# Side-chain edits to a minibinder against nitrilotriacetate monooxygenase

A tryptophan on an accessible β-strand marks the site studied here on nitrilotriacetate monooxygenase from Hyphomicrobiales. The target was paired with an 80-residue minibinder. All structures and binding outcomes below were computed, and none was measured experimentally.

Target sequence: MPPATPPLSEALPFDAAEFRAAMRNVPGTVSIVTTGQAPFRHGLTLTAGCSLSAAPPSVLVCVNRSAGAHDTILSSGAFCWNILGVEHLDLALKFSGQDGSKGDVRFADGVWCDLTTGAPSLIGAVCSFDCRVVNAYSESSHTIFTGEVVAQTTRGRGEPLVYMDGSFAALTAL

Starting binder sequence: MYFNLLSMNEAELKKIKKYLQKLVKEDAGFFQQAEQILQVMEKRAKTPSEKEPTEKFGEIVEELREYLVKQGKLKPKSEQ

Structure prediction before any mutation:
């Protein structure tokens, strides 16, 4: 007789290394989530953001609970989701922590303004969504912040920065 | 560089006005973004707050609006 399939509650967790290897094949839109006001601004490069709803206009971002931005998003109730263009590679690297900078000093690079919430919006971004936090749902190592869009900017050309398989890339239209 | 629009500061508004005028002049692809920032500035100029806008604040916002309207009329059909 073939062996019975074990119940999911008794099975070993799926292999994390296999999961990470597969995820390298998933392209991500490179963005910076920003929050706080000078001199207590925080920002973090991430690919874990997307639209949630058009009615009302809403987005979500998944932020590591250990990131400097996390608690400031909670306490301020606001964030901007800034979609980066191909020309923003150095900014993406800085906000991922490449040079060791943290907090407000990261904002020395780039051109920023506030819109409605006070969260920093990147002038020159492909688009920037200024959001009021609606919900915060903590799961494992991350919190999912949902945000209602209360202001936004859009440039007249796309050219978004992409991340896939450990590399930054551009898109080419078919 | 940072432009603090929450401050309602005349000097900050002059700086962002100059920046946005230059940005749009050099690259028409930023016209829509500049208009969206202008809309935020206009809303703040009309919204009551603990710090009321000065007459010069309104003049700066209107100067930027006039510039962008002229740029919109002169641009090819780059869309907002």
């Amino acid at each position: 007789m073939p062996p019975a399939t074990p119940p999911l509650s008794e099975a070993l967790p799926f292999d994390a290394a296999e999961f990470r290897a597969a995820m390298r094949n998933v392209p991500g839109t490179v963005s910076i989530v920003t929050t706080g006001q000078a001199p207590f601004r925080h920002g973090l490069t991430l690919t874990a953001g997307c639209s949630l709803s058009a009615a009302p206009p809403s987005v979500l971002v998944c932020v590591n609970r250990s990131a400097g931005a996390h608690d400031t998003i909670l306490s301020s109730g606001a964030f901007c989701w800034n979609i980066l263009g191909v020309e923003h590679l150095d900014l993406a690297l800085k906000f991922s922590g490449q040079d060791g900078s943290k907090g407000d000093v990261r904002f020395a690079d780039g051109v920023w303004c506030d819109l409605t919430t006070g969260a920093p919006s990147l002038i020159g971004a492909v688009c920037s969504f200024d959001c009021r936090v609606v919900n915060a749902y903590s799961e494992s190592s991350h919190t999912i912040f949902t945000g209602e869009v209360v202001a936004q900017t859009t440039r007249g050309r796309g050219e978004p920065l992409v991340y896939m398989d450990g590399s930054f890339a551009a898109l080419t239209a078919l | 560089m940072y432009f603090n629009l929450l401050s309602m500061n005349e000097a900050e508004l002059k700086k962002i006005k100059k920046y946005l005028q230059k940005l749009v002049k050099e690259d028409a692809g930023f016209f829509q973004q500049a208009e969206q920032i202008l809309q935020v500035m206009e809303k703040r100029a009309k919204t009551p707050s603990e710090k009321e806008p000065t007459e010069k604040f309104g003049e700066i916002v209107e100067e930027l609006r006039e510039y962008l309207v002229k740029q919109g009329k002169l641009k090819p059909k780059s869309e907002q």

In the starting model, the binder's first strand paired with target Trp112, its first helix lay against target Val111 and Ile123, and its second helix ran past target Thr153 and Leu115. Each candidate was made from the best design so far, called the parent sequence. Residues numbered above 80 belong to the target, and all others to the binder unless stated otherwise.

## 1. Leu6→Lys + Phe30→Leu + Gln32→Phe

Leu6 had rested on Asp114 and Gly118, with a backbone hydrogen bond to the former. Phe30 lay against Gly124 and Arg155, and Gln32 grazed Thr154. The candidate showed a large loss of predicted affinity. It could not be placed reliably on the target, so no contact explained the loss.

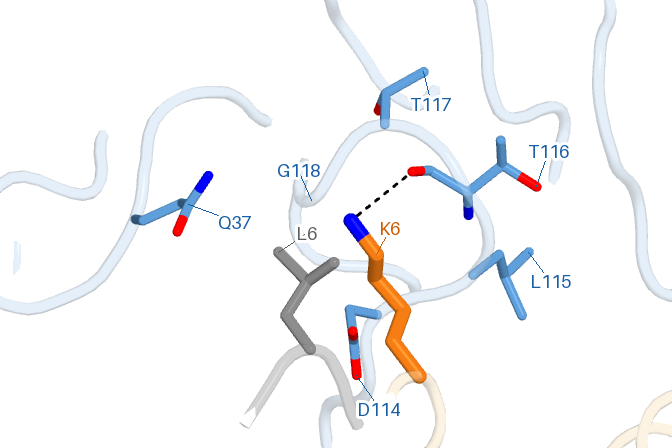
Leu6→Lys near target Asp114 and Gly118, with the old side chain gray, the new one orange and target residues blue. Only one of the repeated predictions is pictured each time, with dashes for its possible hydrogen bonds; some don't hold up in repeat predictions, and the text doesn't count them.

## 2. Phe3→Trp + Gln33→Leu + Arg44→Tyr

Phe3 had paired with Trp112 and touched Val111 and Ile123. Gln33 hydrogen-bonded to Gly124, Ala125, Thr153 and Thr154, and Arg44 to the Leu115 backbone. Predicted affinity after these edits stood far below that of the parent sequence. No dependable pose emerged; lost polar groups or added bulk may have contributed.

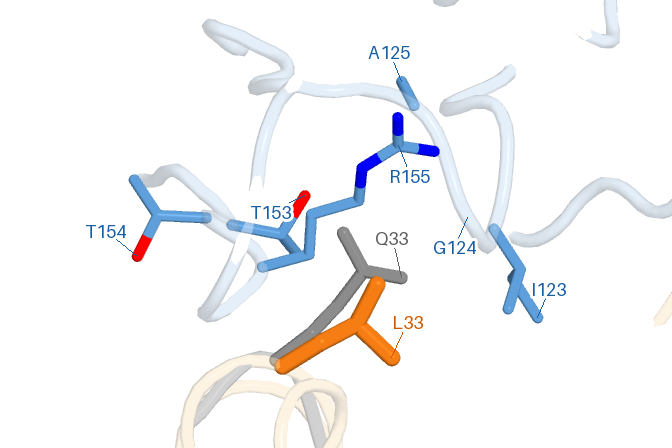
Gln33→Leu among target Gly124, Ala125 and Thr153.

## 3. Gln36→Asn + Gln39→Glu + Gln71→Glu

Gln36 had touched Thr153 and hydrogen-bonded to the Thr154 backbone, whereas the other two glutamines made no lasting contact. Relative to the parent sequence, the edits strengthened the modelled association, and all were carried forward. Asn36 kept both contacts and added Gln152. The shorter amide may have fitted this strand better, although its effect was not separated from that of the new charges.

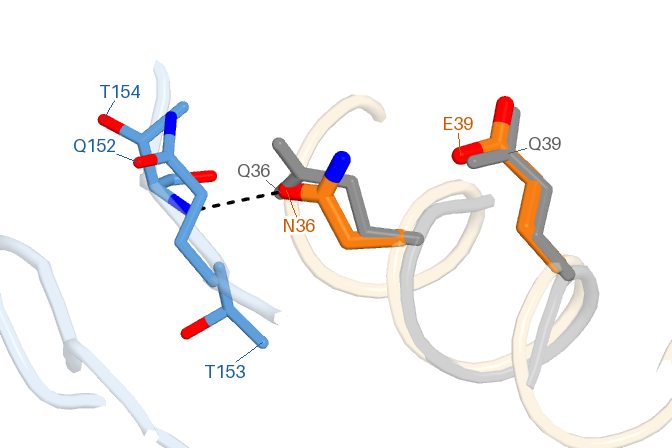
Gln36→Asn + Gln39→Glu, with target Gln152, Thr153 and Thr154.

## 4. Leu5→Tyr + Leu20→Pro + Asp27→Asn

The Leu5 backbone had bonded to Asp114, Asp27 formed a salt bridge with Arg157, and Leu20 had no stable partner on the target. The candidate behaved in prediction as a severely compromised binder. Its placement was uncertain. Proline, which lacks a backbone hydrogen-bond donor, may have disrupted the first helix.

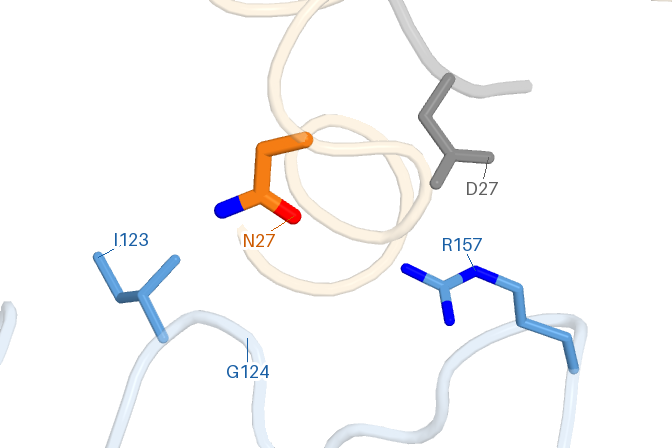
Asp27→Asn, overlaid on the parent's pose, with target Ile123, Gly124 and Arg157.

## 5. Met1→Ala + Tyr2→Leu + Phe30→Leu

Met1 had paired with Gly110 and Trp112 while touching Val111. Tyr2 lay on Trp112 and Cys113 and bonded to Asp114, and Phe30 met Gly124, Arg155 and Arg157. Introducing the edits was predicted to lower binding sharply. Ala1 and Leu2 made no persistent contact, and Leu30 retained only Arg155, suggesting that the smaller side chains let the strand's tip come loose.

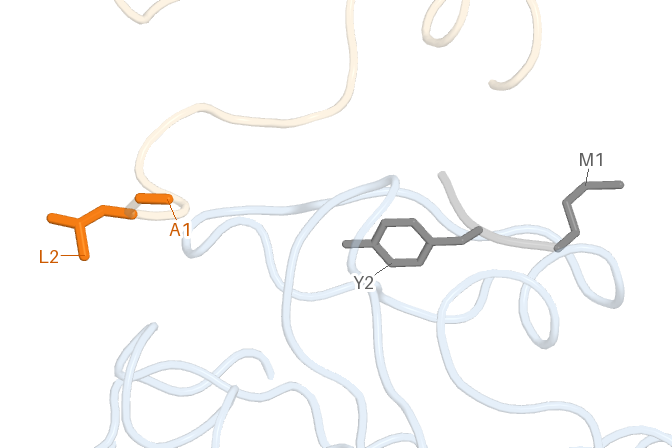
Met1→Ala + Tyr2→Leu, with the old binder overlaid on the new pose and no target residue close enough to draw.

## 6. Met1→Gln + Asn36→Gln + Val40→Ser

Met1 had engaged Gly110 through Trp112, Asn36 met Gln152 through Thr154, and Val40 touched Leu115. The edited sequence was predicted to bind more loosely. The pose shifted, Gln1 and Tyr2 disengaged, and Gln36 lost Gln152, although Ser40 still touched Leu115 and bonded to its backbone. That bond probably did not offset the release of the strand's tip.

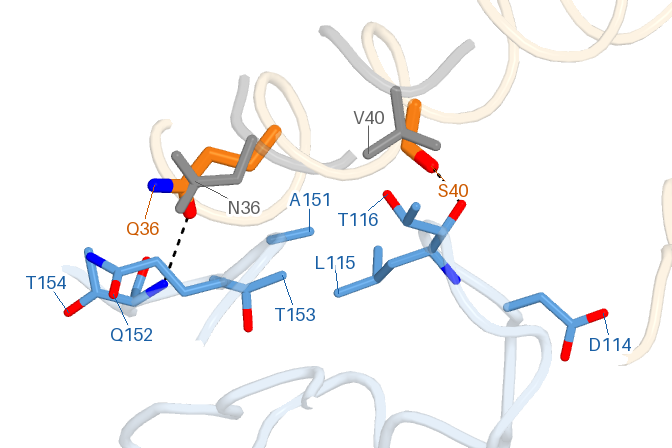
Asn36→Gln + Val40→Ser beside target Leu115, Thr153 and Thr154.

## 7. Asp27→Glu + Gln33→Leu + Asn36→His

Asp27 had paired with Arg157, Gln33 linked the Gly124 and Ala125 backbone to Thr153, and Asn36 lay along Gln152 through Thr154. The result was a large loss of predicted affinity. Glu27 preserved the salt bridge and His36 the bond to Thr154. Leu33 rested on Ile123, Thr153 and Arg155 but could form no side-chain hydrogen bonds, which seemed the likeliest cause.

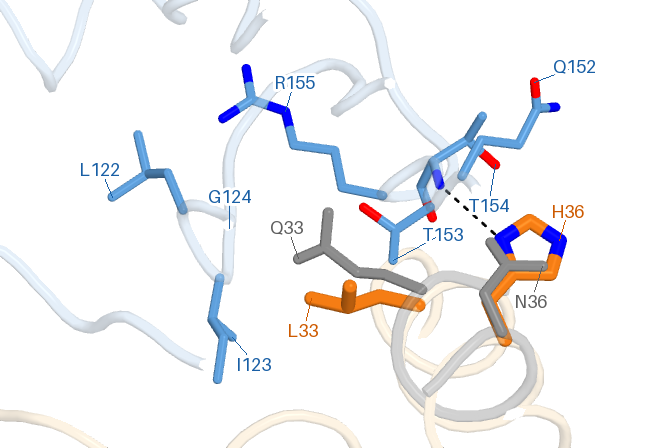
Gln33→Leu + Asn36→His near target Ile123, Thr153 and Arg155.

## 8. Phe30→Thr + Gln33→Ala + Asn36→Ser

Phe30 had covered Gly124, Arg155 and Arg157, Gln33 bonded to Gly124, Ala125 and Thr153, and Asn36 met Gln152 through Thr154. Computed affinity stood below that of the parent sequence. Thr30 lost contact and Ala33 lacked those bonds, although both Ala33 and Ser36 still bonded to Thr154. The smaller residues apparently held the target strand without reaching the adjacent loop.

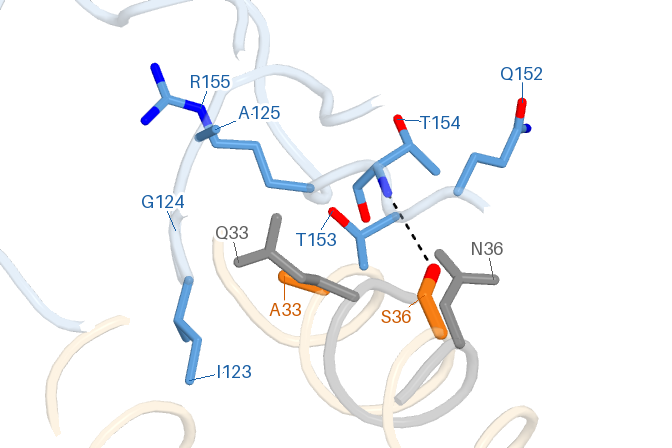
Gln33→Ala + Asn36→Ser near target Gly124, Ala125 and Thr154.

## 9. Glu12→Asp + Glu35→Asp + Glu50→Gln

These glutamates, one in each helix, had made no sustained contact with the target. Relative to the parent sequence, the edits greatly strengthened the predicted association, and all were retained. The new residues also stayed off the target. Elsewhere, Leu5 gained packing against Cys113 and Arg44 against Leu115, while Tyr2 and Leu6 lost their bonds to Asp114 and Phe3 left Ile123. These changes did not explain the gain, which may have arisen within the binder's fold.

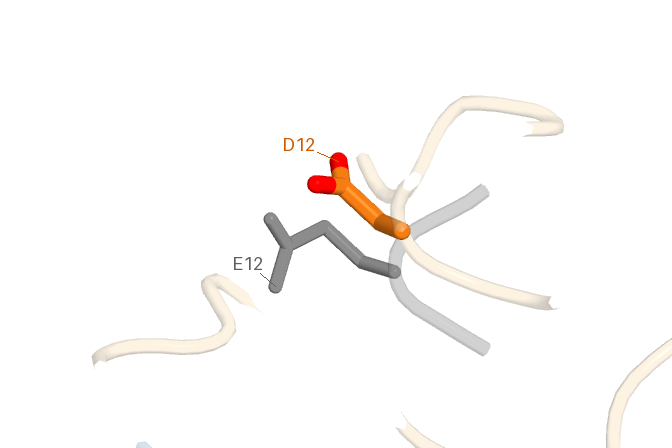
Glu12→Asp, with the old binder overlaid on the new pose and no target residue near enough to show.

## 10. Tyr2→His + Leu5→Ile + Phe30→Asn

Tyr2 had lain on Trp112 and Cys113, Leu5 engaged Cys113 and Asp114, and Phe30 covered Gly124 and Arg155. The candidate behaved in prediction as roughly equivalent to the parent sequence, which was kept. His2 and Ile5 preserved the old contacts, Asn30 touched only Arg155, and Phe3 gained a backbone bond to Asp114. A ring at position 30 thus appeared dispensable in this setting.

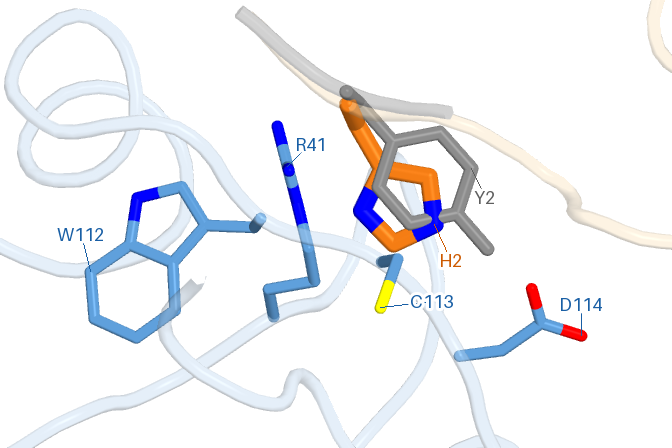
Tyr2→His beside target Arg41, Trp112 and Cys113.

## 11. Met1→Leu + Phe3→Leu + Arg44→Glu

Met1 and Phe3 had both touched Val111, while Arg44 engaged Leu115 and formed a salt bridge with Asp114. Introducing the edits was expected to lower binding greatly. Both leucines kept backbone pairing but left Val111, Glu44 touched only Thr116, and Asn36 lost Thr153 and Thr154. Charge reversal near Asp114 may have unsettled the second helix, though the strand edits could also have mattered.

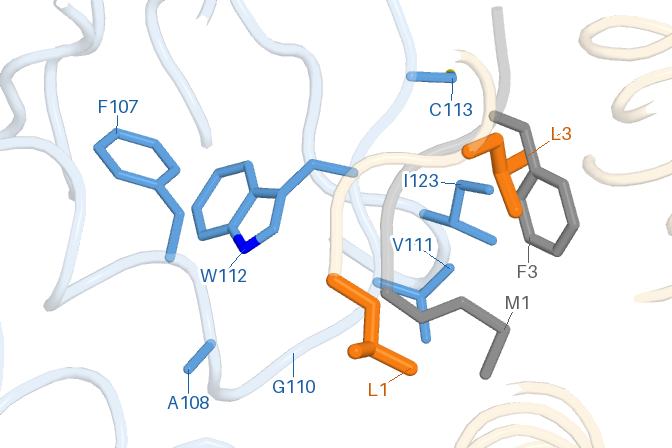
Met1→Leu + Phe3→Leu near target Val111, Trp112 and Ile123.

## 12. Phe30→Leu + Gln33→Asn + Ile37→Gln

Phe30 had touched Gly124 and Arg155, Gln33 bonded to Gly124, Ala125 and Thr154, and Ile37 met Ile123. The edited sequence was predicted to bind much more loosely. Leu30 kept both partners, but Asn33 bonded only to Ala125 and Arg155, and binder Gln37 moved to Cys113. A shorter amide and lost nonpolar contact with Ile123 plausibly shared responsibility.

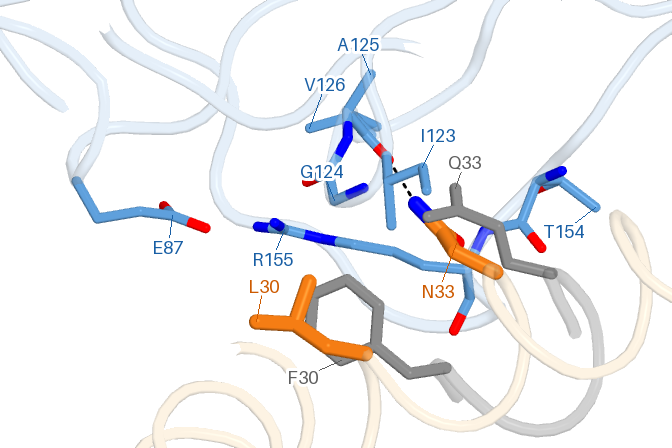
Phe30→Leu + Gln33→Asn near target Gly124, Ala125 and Arg155.

## 13. Tyr2→Phe + Phe3→Val + Asn4→Ala

Tyr2 had rested on Trp112 and Cys113, Phe3 touched Val111 and paired with Trp112, and Asn4 brushed Asp114. Predicted affinity was near parity, and the edits were not adopted. Phe2 additionally reached target Arg41, Asp114 and Pro120, while Val3 kept only its backbone bond. Neither the hydroxyl at position 2 nor the ring at position 3 seemed essential.

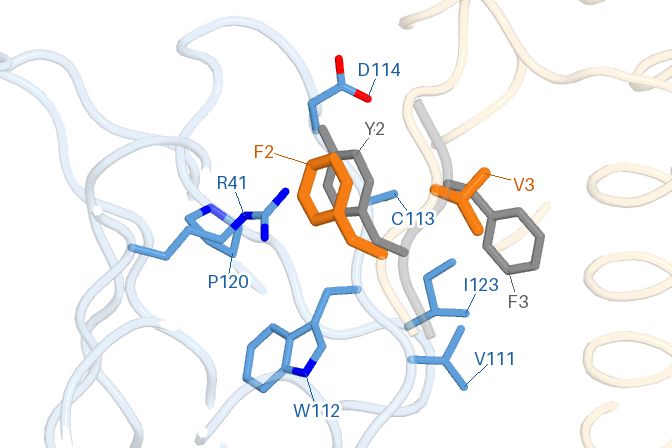
Tyr2→Phe + Phe3→Val with target Arg41, Trp112 and Pro120.

## 14. Ile16→Glu + Gln33→Phe + Arg44→Thr

Ile16 had grazed Ile123, Gln33 bonded to Gly124, Ala125 and Thr154, and Arg44 held Asp114 and Leu115. Modelled affinity stood far below that of the parent sequence. No reliable complex formed, perhaps because the second helix lost two polar anchors at once.

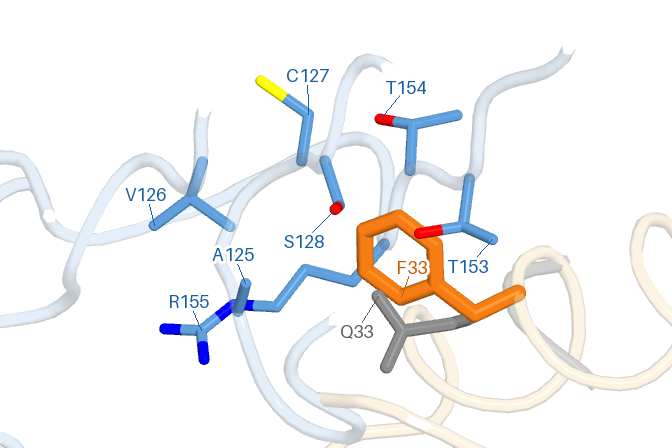
Gln33→Phe, overlaid on the parent's pose, near target Ala125, Val126 and Thr153.

## 15. Leu20→Ile + Ile37→Val + Val40→Tyr

Ile37 and, marginally, Leu20 had contacted Ile123, while Val40 lay against Leu115. Relative to the parent sequence, the edits greatly weakened the computed association. The pose was too uncertain to interpret, although tyrosine may have been too bulky for the space beside Leu115.

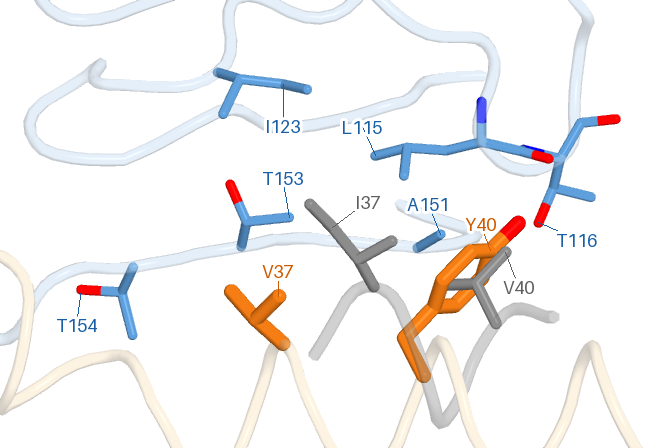
Ile37→Val + Val40→Tyr, overlaid on the parent's pose, near target Leu115 and Ile123.

## 16. Leu5→Arg + Tyr19→Met + Phe30→Tyr

Leu5 had engaged Cys113 and Asp114, Tyr19 spanned Val111 and Ile123, and Phe30 covered Gly124 and Arg155. The candidate behaved in prediction as a much poorer binder. Tyr30 added hydrogen bonds to Glu87 and Arg155, but the pose shifted, Arg5 lost its backbone bond, Met19 kept only Val111, and Met1 detached. Losses along the strand probably outweighed the new bonds.

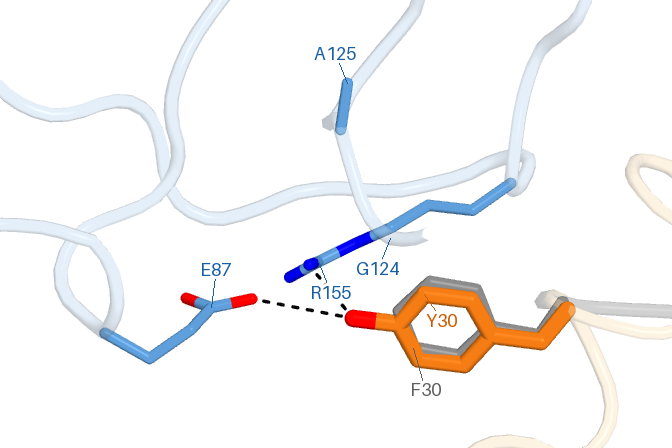
Phe30→Tyr with target Glu87, Gly124 and Arg155.

## 17. Tyr19→Phe + Gln32→His + Ile37→Leu

Tyr19 had touched Val111 and Ile123, Gln32 skimmed Thr154, and Ile37 met Ile123. Introducing the edits was predicted to leave binding about intact, and the parent sequence was kept. Phe19 preserved both contacts, while His32 and Leu37 made only glancing ones. The ring at position 19 therefore seemed sufficient without its hydroxyl.

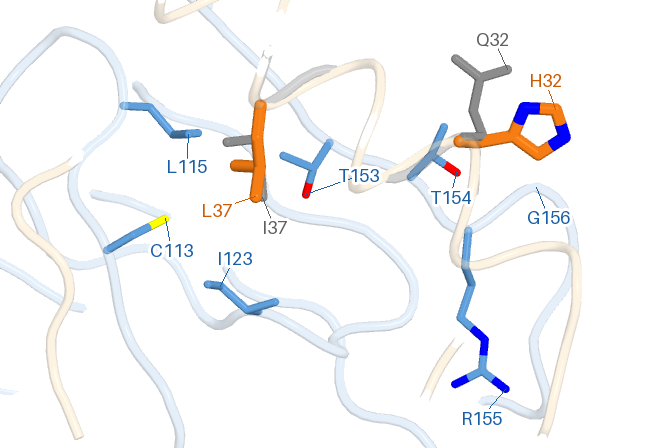
Gln32→His + Ile37→Leu near target Leu115, Ile123 and Thr154.

## 18. Leu5→Glu + Leu23→Ser + Phe30→Gln

Leu5 had contacted Cys113 and Asp114, Leu23 brushed Ile123 and Gly124, and Phe30 lay on Gly124 and Arg155. The edited sequence was predicted to bind far more loosely. In a different pose, the Glu5 backbone bonded to target Gln37, Gln30 bonded to the Arg155 backbone, and Ser23 made no lasting contact. Repulsion between Glu5 and Asp114, or poorer packing around Ser23, may have displaced the binder.

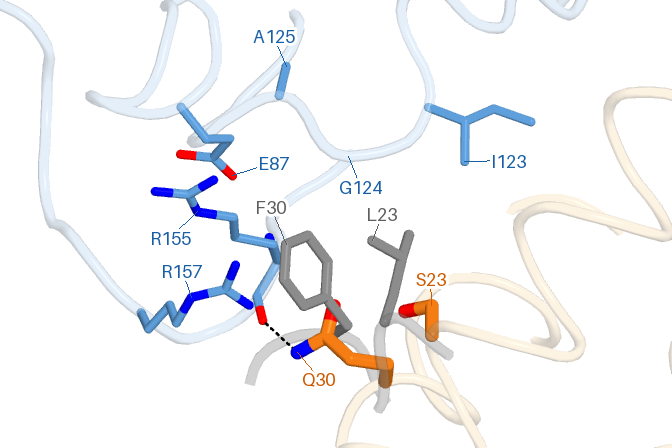
Leu23→Ser + Phe30→Gln near target Ile123, Gly124 and Arg155.

## The final design and the preferences of the site

Candidate 9 was the best overall, with far stronger predicted binding than the starting design. It carried Glu12→Asp + Glu35→Asp + Gln36→Asn + Gln39→Glu + Glu50→Gln + Gln71→Glu, of which only Asn36 steadily contacted the target.

Final binder sequence: MYFNLLSMNEADLKKIKKYLQKLVKEDAGFFQQADNILEVMEKRAKTPSQKEPTEKFGEIVEELREYLVKEGKLKPKSEQ

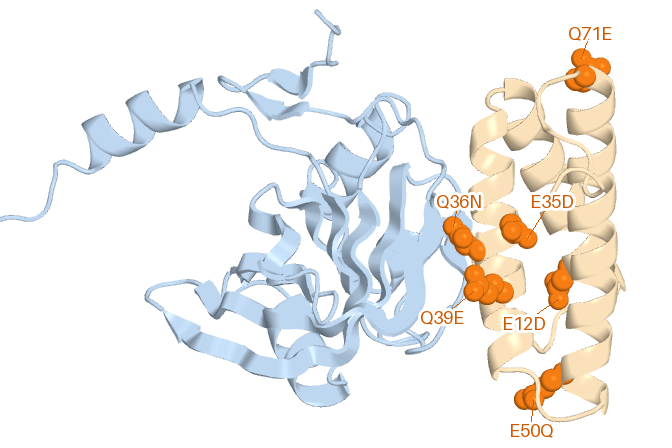
The final complex, with the target pale blue, the binder pale orange and side chains that differ from the start as orange spheres.

Because edits always came in groups, preferences at single positions remained inferences. The predictions favored a binder strand paired with target Gly110, Trp112 and Asp114, carrying methionine at position 1, an aromatic ring at 2, phenylalanine or valine at 3, and leucine or isoleucine at 5. The nonpolar patch of target Val111, Leu115 and Ile123 suited an aromatic residue at binder position 19, isoleucine or leucine at 37, and a compact valine at 40. On the second helix, the favored polar contacts were Gln33 to the Gly124 and Ala125 backbone, Asn36 to Thr154, and Arg44 to Asp114 and Leu115. Position 30 remained phenylalanine, although asparagine was tolerated once.

Every candidate that replaced Met1, Gln33, Val40 or Arg44 had weaker predicted binding. The predictions also argued against a charge at position 5, a polar residue at 37 and proline within the first helix.